# A nanobody against a HicB-like antitoxin

The starting design is a 122-residue nanobody set against a largely helical surface of a HicB-like antitoxin domain-containing protein from Bacillota. Residues are numbered sequentially along each chain, without an antibody numbering scheme.

Target sequence: MSMVMSTIKINTEALEGELDRFLDIPANHSELIYQSEAYRNIRYPVVLTRLTGEEWLAEHKDLPGCKIHGSTPEEAMARLEEVKLSWIYAAMAEGRKIPKPSPGPQVVKMA

Starting nanobody: QVQLVESGGGSVQAGGSLRLSCAASGSIFLFIGVGWYRQAPGKQRELVAAIMITGSTGYADFVKGRFTISRDNAKNTVYLQMNSLKPEDTAVYYCKAVGLGVGENLKLKPYWGQGTQVTVSS

Co-folded model of the target and the binder:
Amino acid sequence: MSMVMSTIKINTEALEGELDRFLDIPANHSELIYQSEAYRNIRYPVVLTRLTGEEWLAEHKDLPGCKIHGSTPEEAMARLEEVKLSWIYAAMAEGRKIPKPSPGPQVVKMA
Amino acid sequence: QVQLVESGGGSVQAGGSLRLSCAASGSIFLFIGVGWYRQAPGKQRELVAAIMITGSTGYADFVKGRFTISRDNAKNTVYLQMNSLKPEDTAVYYCKAVGLGVGENLKLKPYWGQGTQVTVSS
Repeated sequence: MSMVMSTIKINTEALEGELDRFLDIPANHSELIYQSEAYRNIRYPVVLTRLTGEEWLAEHKDLPGCKIHGSTPEEAMARLEEVKLSWIYAAMAEGRKIPKPSPGPQVVKMA
Repeated sequence: QVQLVESGGGSVQAGGSLRLSCAASGSIFLFIGVGWYRQAPGKQRELVAAIMITGSTGYADFVKGRFTISRDNAKNTVYLQMNSLKPEDTAVYYCKAVGLGVGENLKLKPYWGQGTQVTVSS
């Protein structure tokens, strides 16, 4: 566990070679997947924004960069759930702290 | 199937700029990380820059300060801004993405684009 976490943690002086590890399957991949799955049941507030035409943006503001388009609000939110898993996986692989969900409404629609 | 399509390559004079794009086509776009690689004739493919879904970035020493990688997660597109180009930057540039597969067995899957040629003249 700790050796694998050290291998994944970002060290700026060594990052050029270690970026290849983020773009390859890490040795602890199964454990990272297992740990990230726990976040499926953790609710982060969603901001839905109507874009142009039949385009919607869904995002978790608490997880910077965790956002995706969809052709309906339902599709955008469904896609966001998978993007959340990817975001959590990446953050854990980088050794980053996972932000806790902010309080407030679970879904906020913006025109 | 997910396909990566690179664009923005071409010919430019030394000192010039190019902007490469890597866009995903298909129904699923959950890339944990995206990297730009390059391969010049007779050389091994080498990592140029990478960006994570979280926004973290990294660059090879030979391109630091000249290239900037960015991503638009909403559009699932990654860009490589290449400034102050040198003849030694001449290569085919490939994007590689790693994402979680769909279905019950979440699985990291690598995807490669077909490449885009960058040629820098003296």

The nanobody's CDR1 and CDR2 loops lie along the target helix that includes E82 to E94. Its framework and the base of CDR3 meet target L19 to D24, while CDR3 also reaches target H29, I33 and E37.

All structures and binding outcomes here are computed, not measured. Each mutant is compared with the template, the best design up to that point.

## I to L at position 32, A to S at position 50, K to Y at position 107

This mutant is predicted to bind worse. In CDR1, L32 keeps isoleucine's contacts with target S86, Y89 and A90, but the more polar S50 in CDR2 loses target L19, and Y107 finds no lasting partner. The nanobody shifts, and its T54 loses a hydrogen bond to target R96.

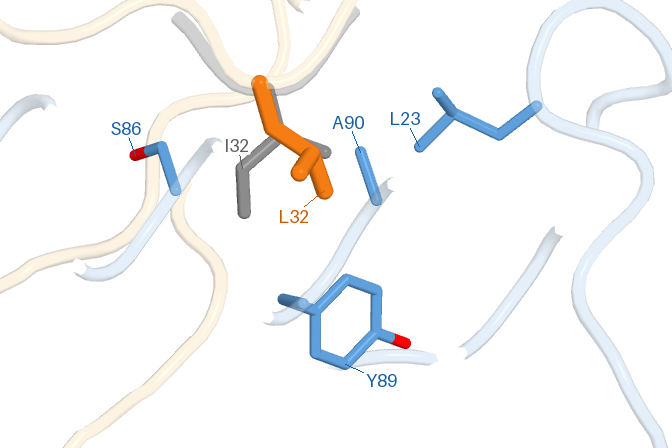
I to L at position 32 beside target S86, Y89 and A90, with the old side chain gray, the new one orange and target residues blue. Each close-up shows one of several predicted models, with close polar atoms joined by dashes; the description keeps to bonds found in a majority of the models.

## I to W at position 53, Y to H at position 59

The modelled interface deteriorates sharply, leaving no reliable binding geometry. In CDR2, I53 rests against target S86 and W87, whereas Y59 only grazes the target. Tryptophan may be too bulky here, though the histidine could also contribute.

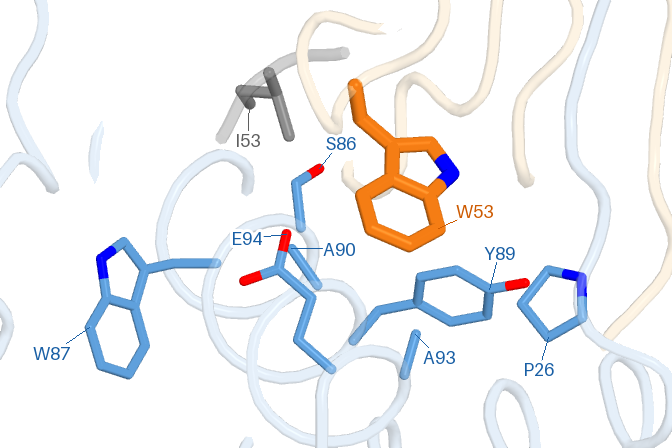
I to W at position 53, near target S86, W87 and A90.

## S to D at position 27, T to D at position 54, Y to V at position 59

A much weaker binder is expected, and its placement is uncertain. Of these nanobody residues, T54 does most, fitting against target W87, A90 and A91 and hydrogen-bonding to E94 and R96. Aspartate would bring like charge beside target E94, one plausible cause.

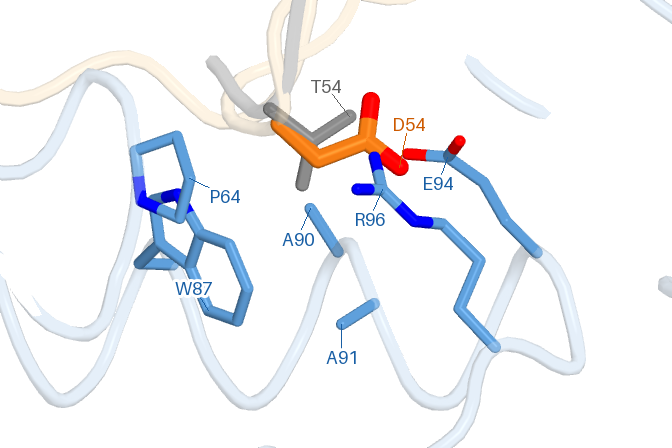
T to D at position 54, overlaid on the template's pose, with target W87, E94 and R96.

## I to M at position 53

The modelled interaction gets weaker. Methionine retains target S86 and W87 and adds A90, while the nanobody's L30 loses target E82. Extra reach brings no benefit, suggesting that compact, branched isoleucine fits the helix better.

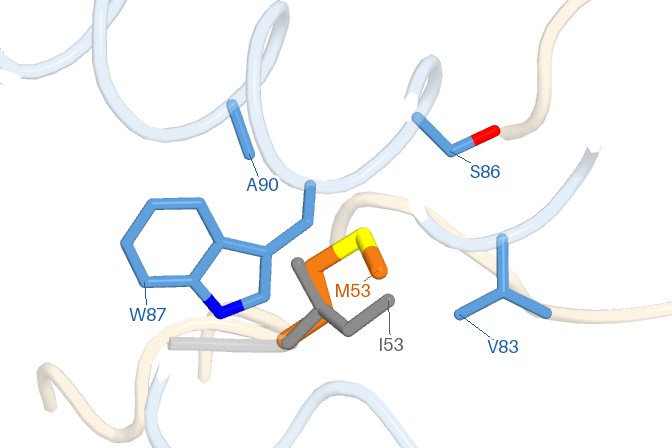
I to M at position 53, with target S86, W87 and A90.

## G to K at position 58

Predicted binding is essentially unchanged, so the substitution is not kept. Glycine in CDR2 only brushes target L19, whereas lysine lies against target F22. The nanobody's A50 also trades target L19 for F22.

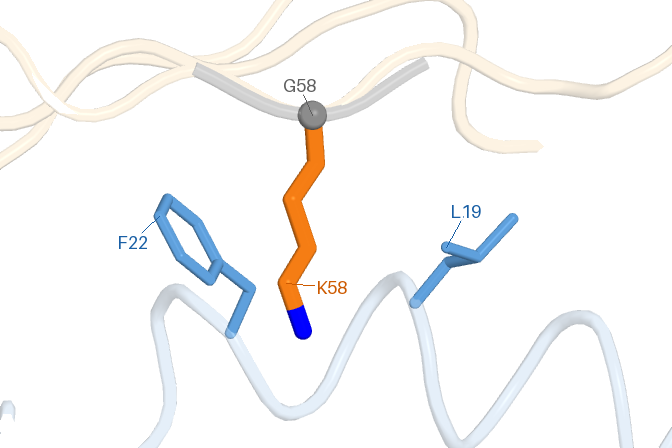
G to K at position 58, beside target L19 and F22.

## V to K at position 34, K to W at position 96

This pair is predicted to bind far worse. In CDR3, K96 forms a salt bridge with target D24 and a hydrogen bond to the backbone of target L23. Tryptophan loses both and touches target L19 in a shifted pose, while the nanobody's K34 makes no stable contact. Losing that polar anchor probably contributes.

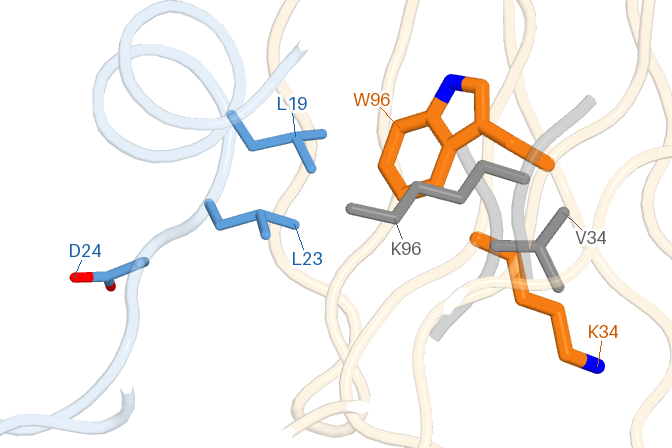
K to W at position 96 and V to K at position 34, with target L19, L23 and D24.

## L to D at position 30, I to M at position 32, S to N at position 56

The modelled interaction gets much weaker, with no dependable pose. All three positions touch the target helix: L30 at E82 and V83, I32 around Y89, and S56 through a hydrogen bond to E94. Aspartate may repel target E82, but the effects cannot be separated.

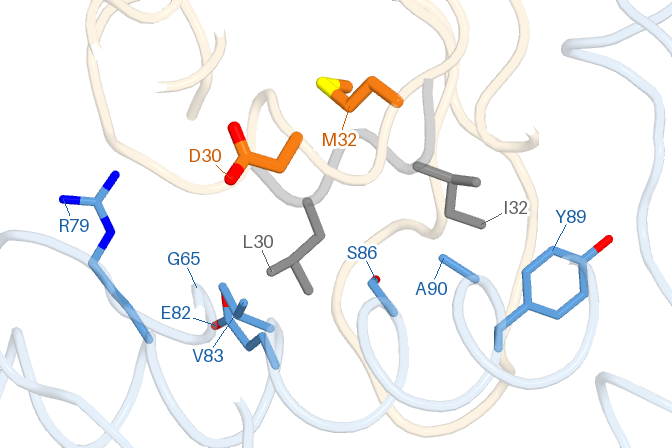
I to M at position 32 and L to D at position 30, with target E82, V83 and Y89.

## S to Y at position 27, V to W at position 34

The mutant is expected to be a far weaker binder and cannot be placed with confidence. In CDR1, S27 has no regular partner and V34 only skims target L23, so lost contacts explain little. Tryptophan might crowd the nanobody's own fold.

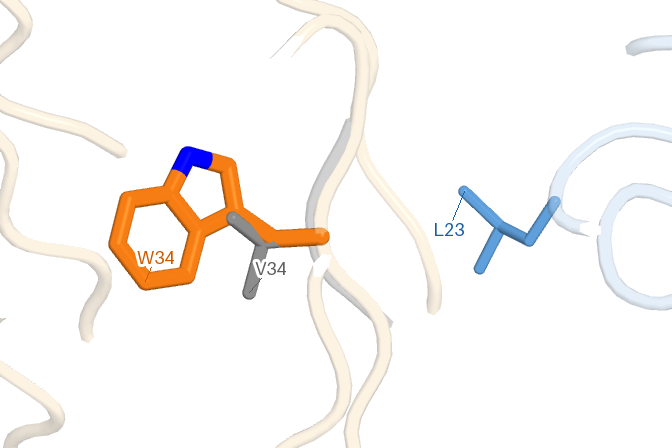
V to W at position 34, near target L23.

## G to P at position 33, G to L at position 35, S to R at position 56

The modelled interface deteriorates greatly, and no trustworthy pose emerges. Both CDR1 glycines lie just within reach of target L23, where larger residues may not fit. The nanobody also gives up the S56 hydroxyl that bonds to target E94.

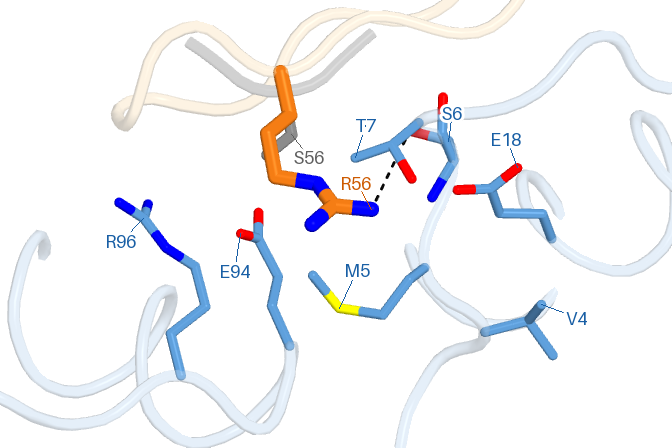
S to R at position 56, with target E18, E94 and R96.

## L to Y at position 30, G to K at position 58

This mutant is predicted to bind better and becomes the template. The nanobody's Y30 keeps leucine's contacts with target E82 and V83 and extends to I68, while its K58 rests on target L19. Since the lysine alone made little difference, the broader aromatic side chain is the likelier source of the gain.

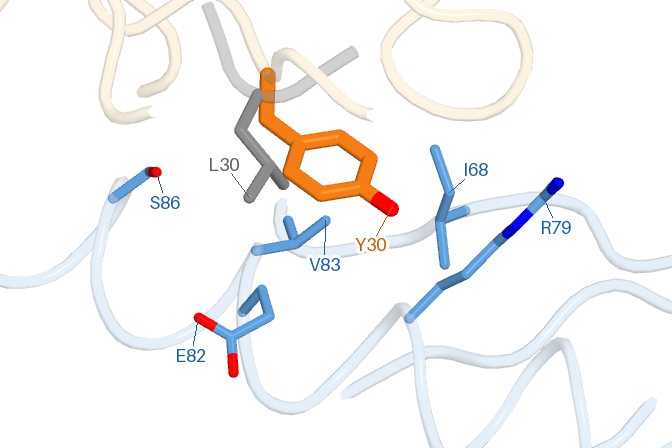
L to Y at position 30, with target I68, E82 and V83.

## Y to R at position 30

A weaker binder is expected. Arginine gains a salt bridge with target E82 and a backbone hydrogen bond to target S86, but loses I68 and V83 as the pose moves. Covering these nonpolar target residues appears to matter more than pairing charges.

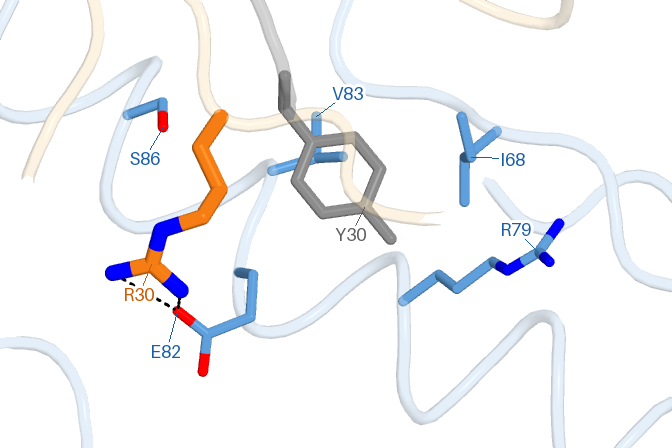
Y to R at position 30, with target I68, E82, V83 and S86.

## M to R at position 52, I to W at position 53

The modelled interaction weakens greatly. In CDR2, R52 hydrogen-bonds to the backbone of target F22 but drops methionine's contacts with A90 and E94. W53 leaves target S86 and spreads toward R96, and the displaced CDR1 loses target I68 and A90. Once more, the helix seems to accommodate a bulky 53 poorly.

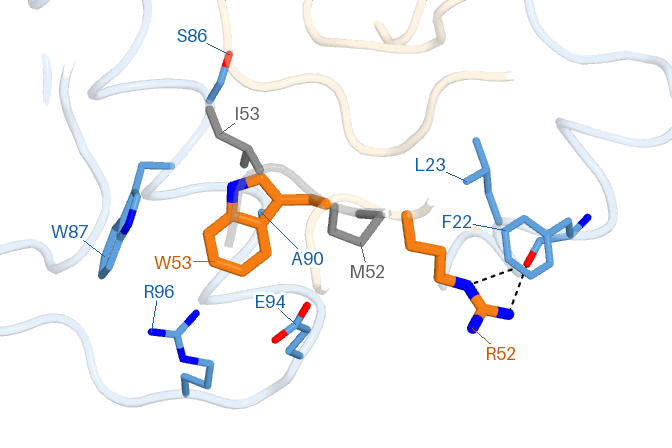
I to W at position 53 and M to R at position 52, with target F22, W87 and E94.

## T to P at position 54

The mutant is predicted to bind far worse, without a credible pose. Threonine combines close packing with hydrogen bonds to target E94 and R96, one made through its backbone. Proline lacks both the hydroxyl and the backbone NH and constrains the loop, any of which could explain the loss.

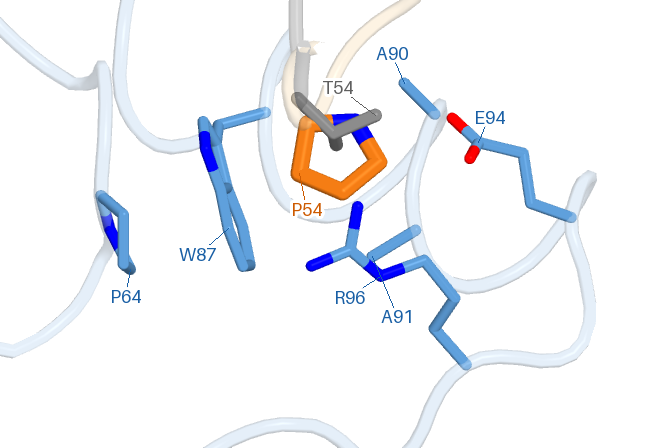
T to P at position 54, overlaid on the template's pose, with target W87, E94 and R96.

## Y to F at position 30, K to A at position 96, L to Q at position 100

The modelled interface deteriorates. The nanobody's F30 preserves tyrosine's contacts and adds target R79, and Q100 loses only a glancing touch. Its A96, however, abandons the bonds to target L23 and D24, and the pose shifts. The missing lysine is the leading suspect.

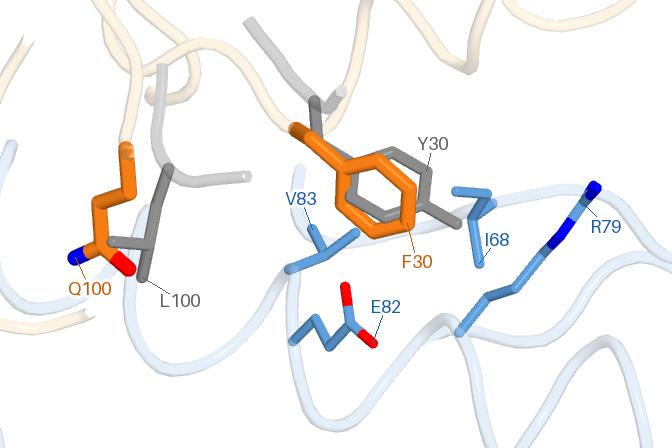
Y to F at position 30 and L to Q at position 100, with the template overlaid on the new pose near target I68, E82 and V83.

## L to G at position 106

Predicted binding stays about level, and the template is retained. In CDR3, leucine lies against target I33 and E37, while glycine scarcely reaches I33. As the nanobody resettles, its A50 gains target F22 and L23, perhaps offsetting the losses.

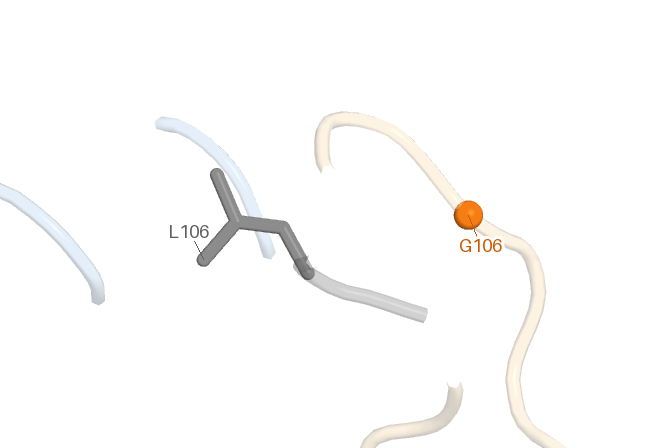
L to G at position 106, with the template overlaid on the new pose and no target residue near enough to draw.

## I to F at position 32, I to L at position 53

This pair is expected to be a much weaker binder. The nanobody's L53 keeps target S86 and W87, but F32 exchanges target S86 for I25. The pose moves, breaking K96's hydrogen bond to target L23. The ring may be too large, though leucine's different branching could also matter.

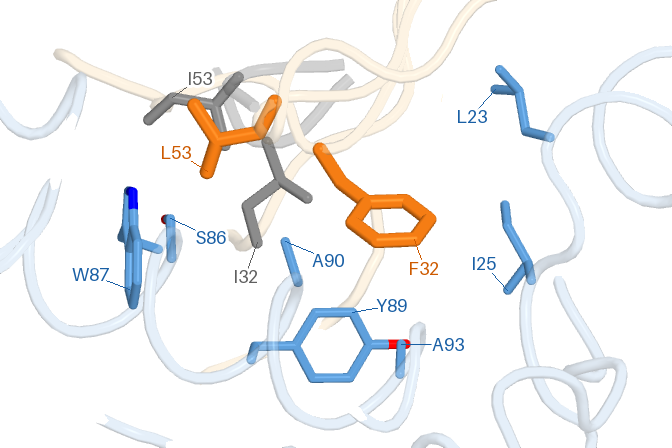
I to L at position 53 and I to F at position 32, with target I25, S86, W87 and Y89.

## I to V at position 32

The modelled interface improves, making this the new template. Valine holds the same target residues, S86, Y89 and A90, with one carbon fewer, and the nanobody's L100 now meets target L85. The smaller side chain may let the loops settle more comfortably against the helix.

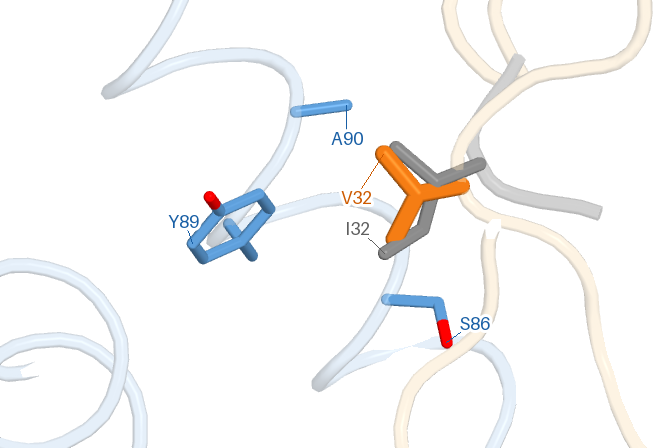
I to V at position 32, with target S86, Y89 and A90.

## V to I at position 32, L to F at position 100, G to R at position 103

The mutant is predicted to bind worse. With a shift in pose, the restored I32 misses target S86. In CDR3, F100 swaps target L85 for Y89, and R103 loses glycine's backbone hydrogen bond to target R40. Reversing the valine gain probably accounts for some of the decline.

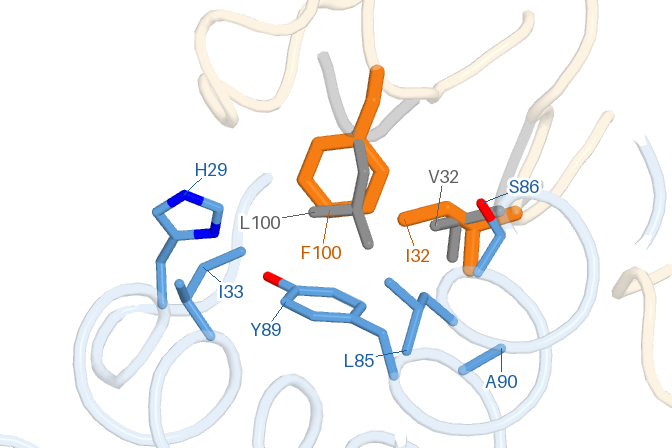
L to F at position 100 and V to I at position 32, with target I33, L85, S86 and Y89.

## F to S at position 29, N to K at position 105, K to R at position 109

The modelled interaction gets stronger, and all three substitutions are kept. In CDR1, S29 touches target I68, where phenylalanine had no steady partner. In CDR3, K105 only grazes target E37 and R40, and R109 stays unengaged. The nanobody's V102 gains target L85 and its L106 backbone bonds to target E37, while framework contacts with target G65 and H69 disappear. No single substitution can be credited.

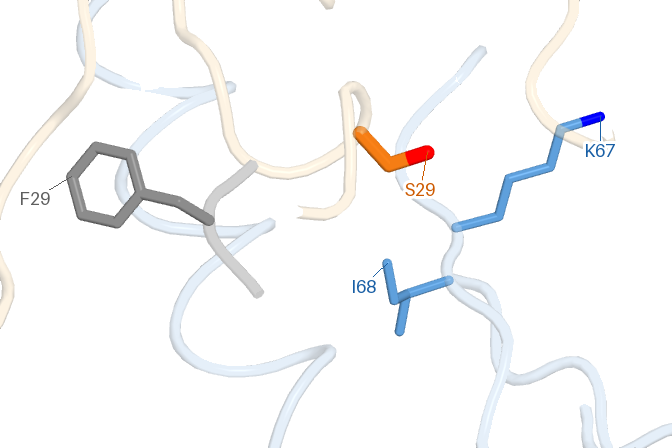
F to S at position 29, with the template overlaid on the new pose near target K67 and I68.

## The resulting design

This last mutant is the best overall, carrying S29, Y30, V32, K58, K105 and R109. It is predicted to bind far better than the starting design, with a confidently modelled interface.

Final nanobody: QVQLVESGGGSVQAGGSLRLSCAASGSISYFVGVGWYRQAPGKQRELVAAIMITGSTKYADFVKGRFTISRDNAKNTVYLQMNSLKPEDTAVYYCKAVGLGVGEKLKLRPYWGQGTQVTVSS

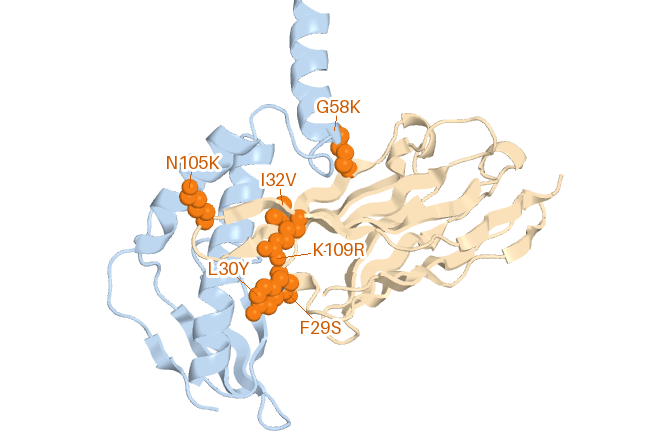
The final complex, with the target pale blue, the nanobody pale orange and the substituted side chains as orange spheres.

## What this target wants from a binder

The predictions favor a close fit along the target helix from E82 to E94. Nanobody position 30 suits an aromatic ring reaching target I68, and position 32 suits small, branched valine against target S86, Y89 and A90. Position 53 does best with isoleucine beside target W87, while T54 and S56 supply small hydroxyl side chains for target E94.

At the neighboring patch, the models favor keeping the nanobody's K96 paired with target D24, with nonpolar A50, M52 and V98 covering target F22 and L23. Positions 58 and 106 appear more tolerant.

The changes to avoid, by these predictions, are charge at position 30, proline or aspartate at 54, larger side chains at 32, 34 or 53, and removal of the lysine at 96. Several of these were tested only in combination, so their individual costs remain inferred.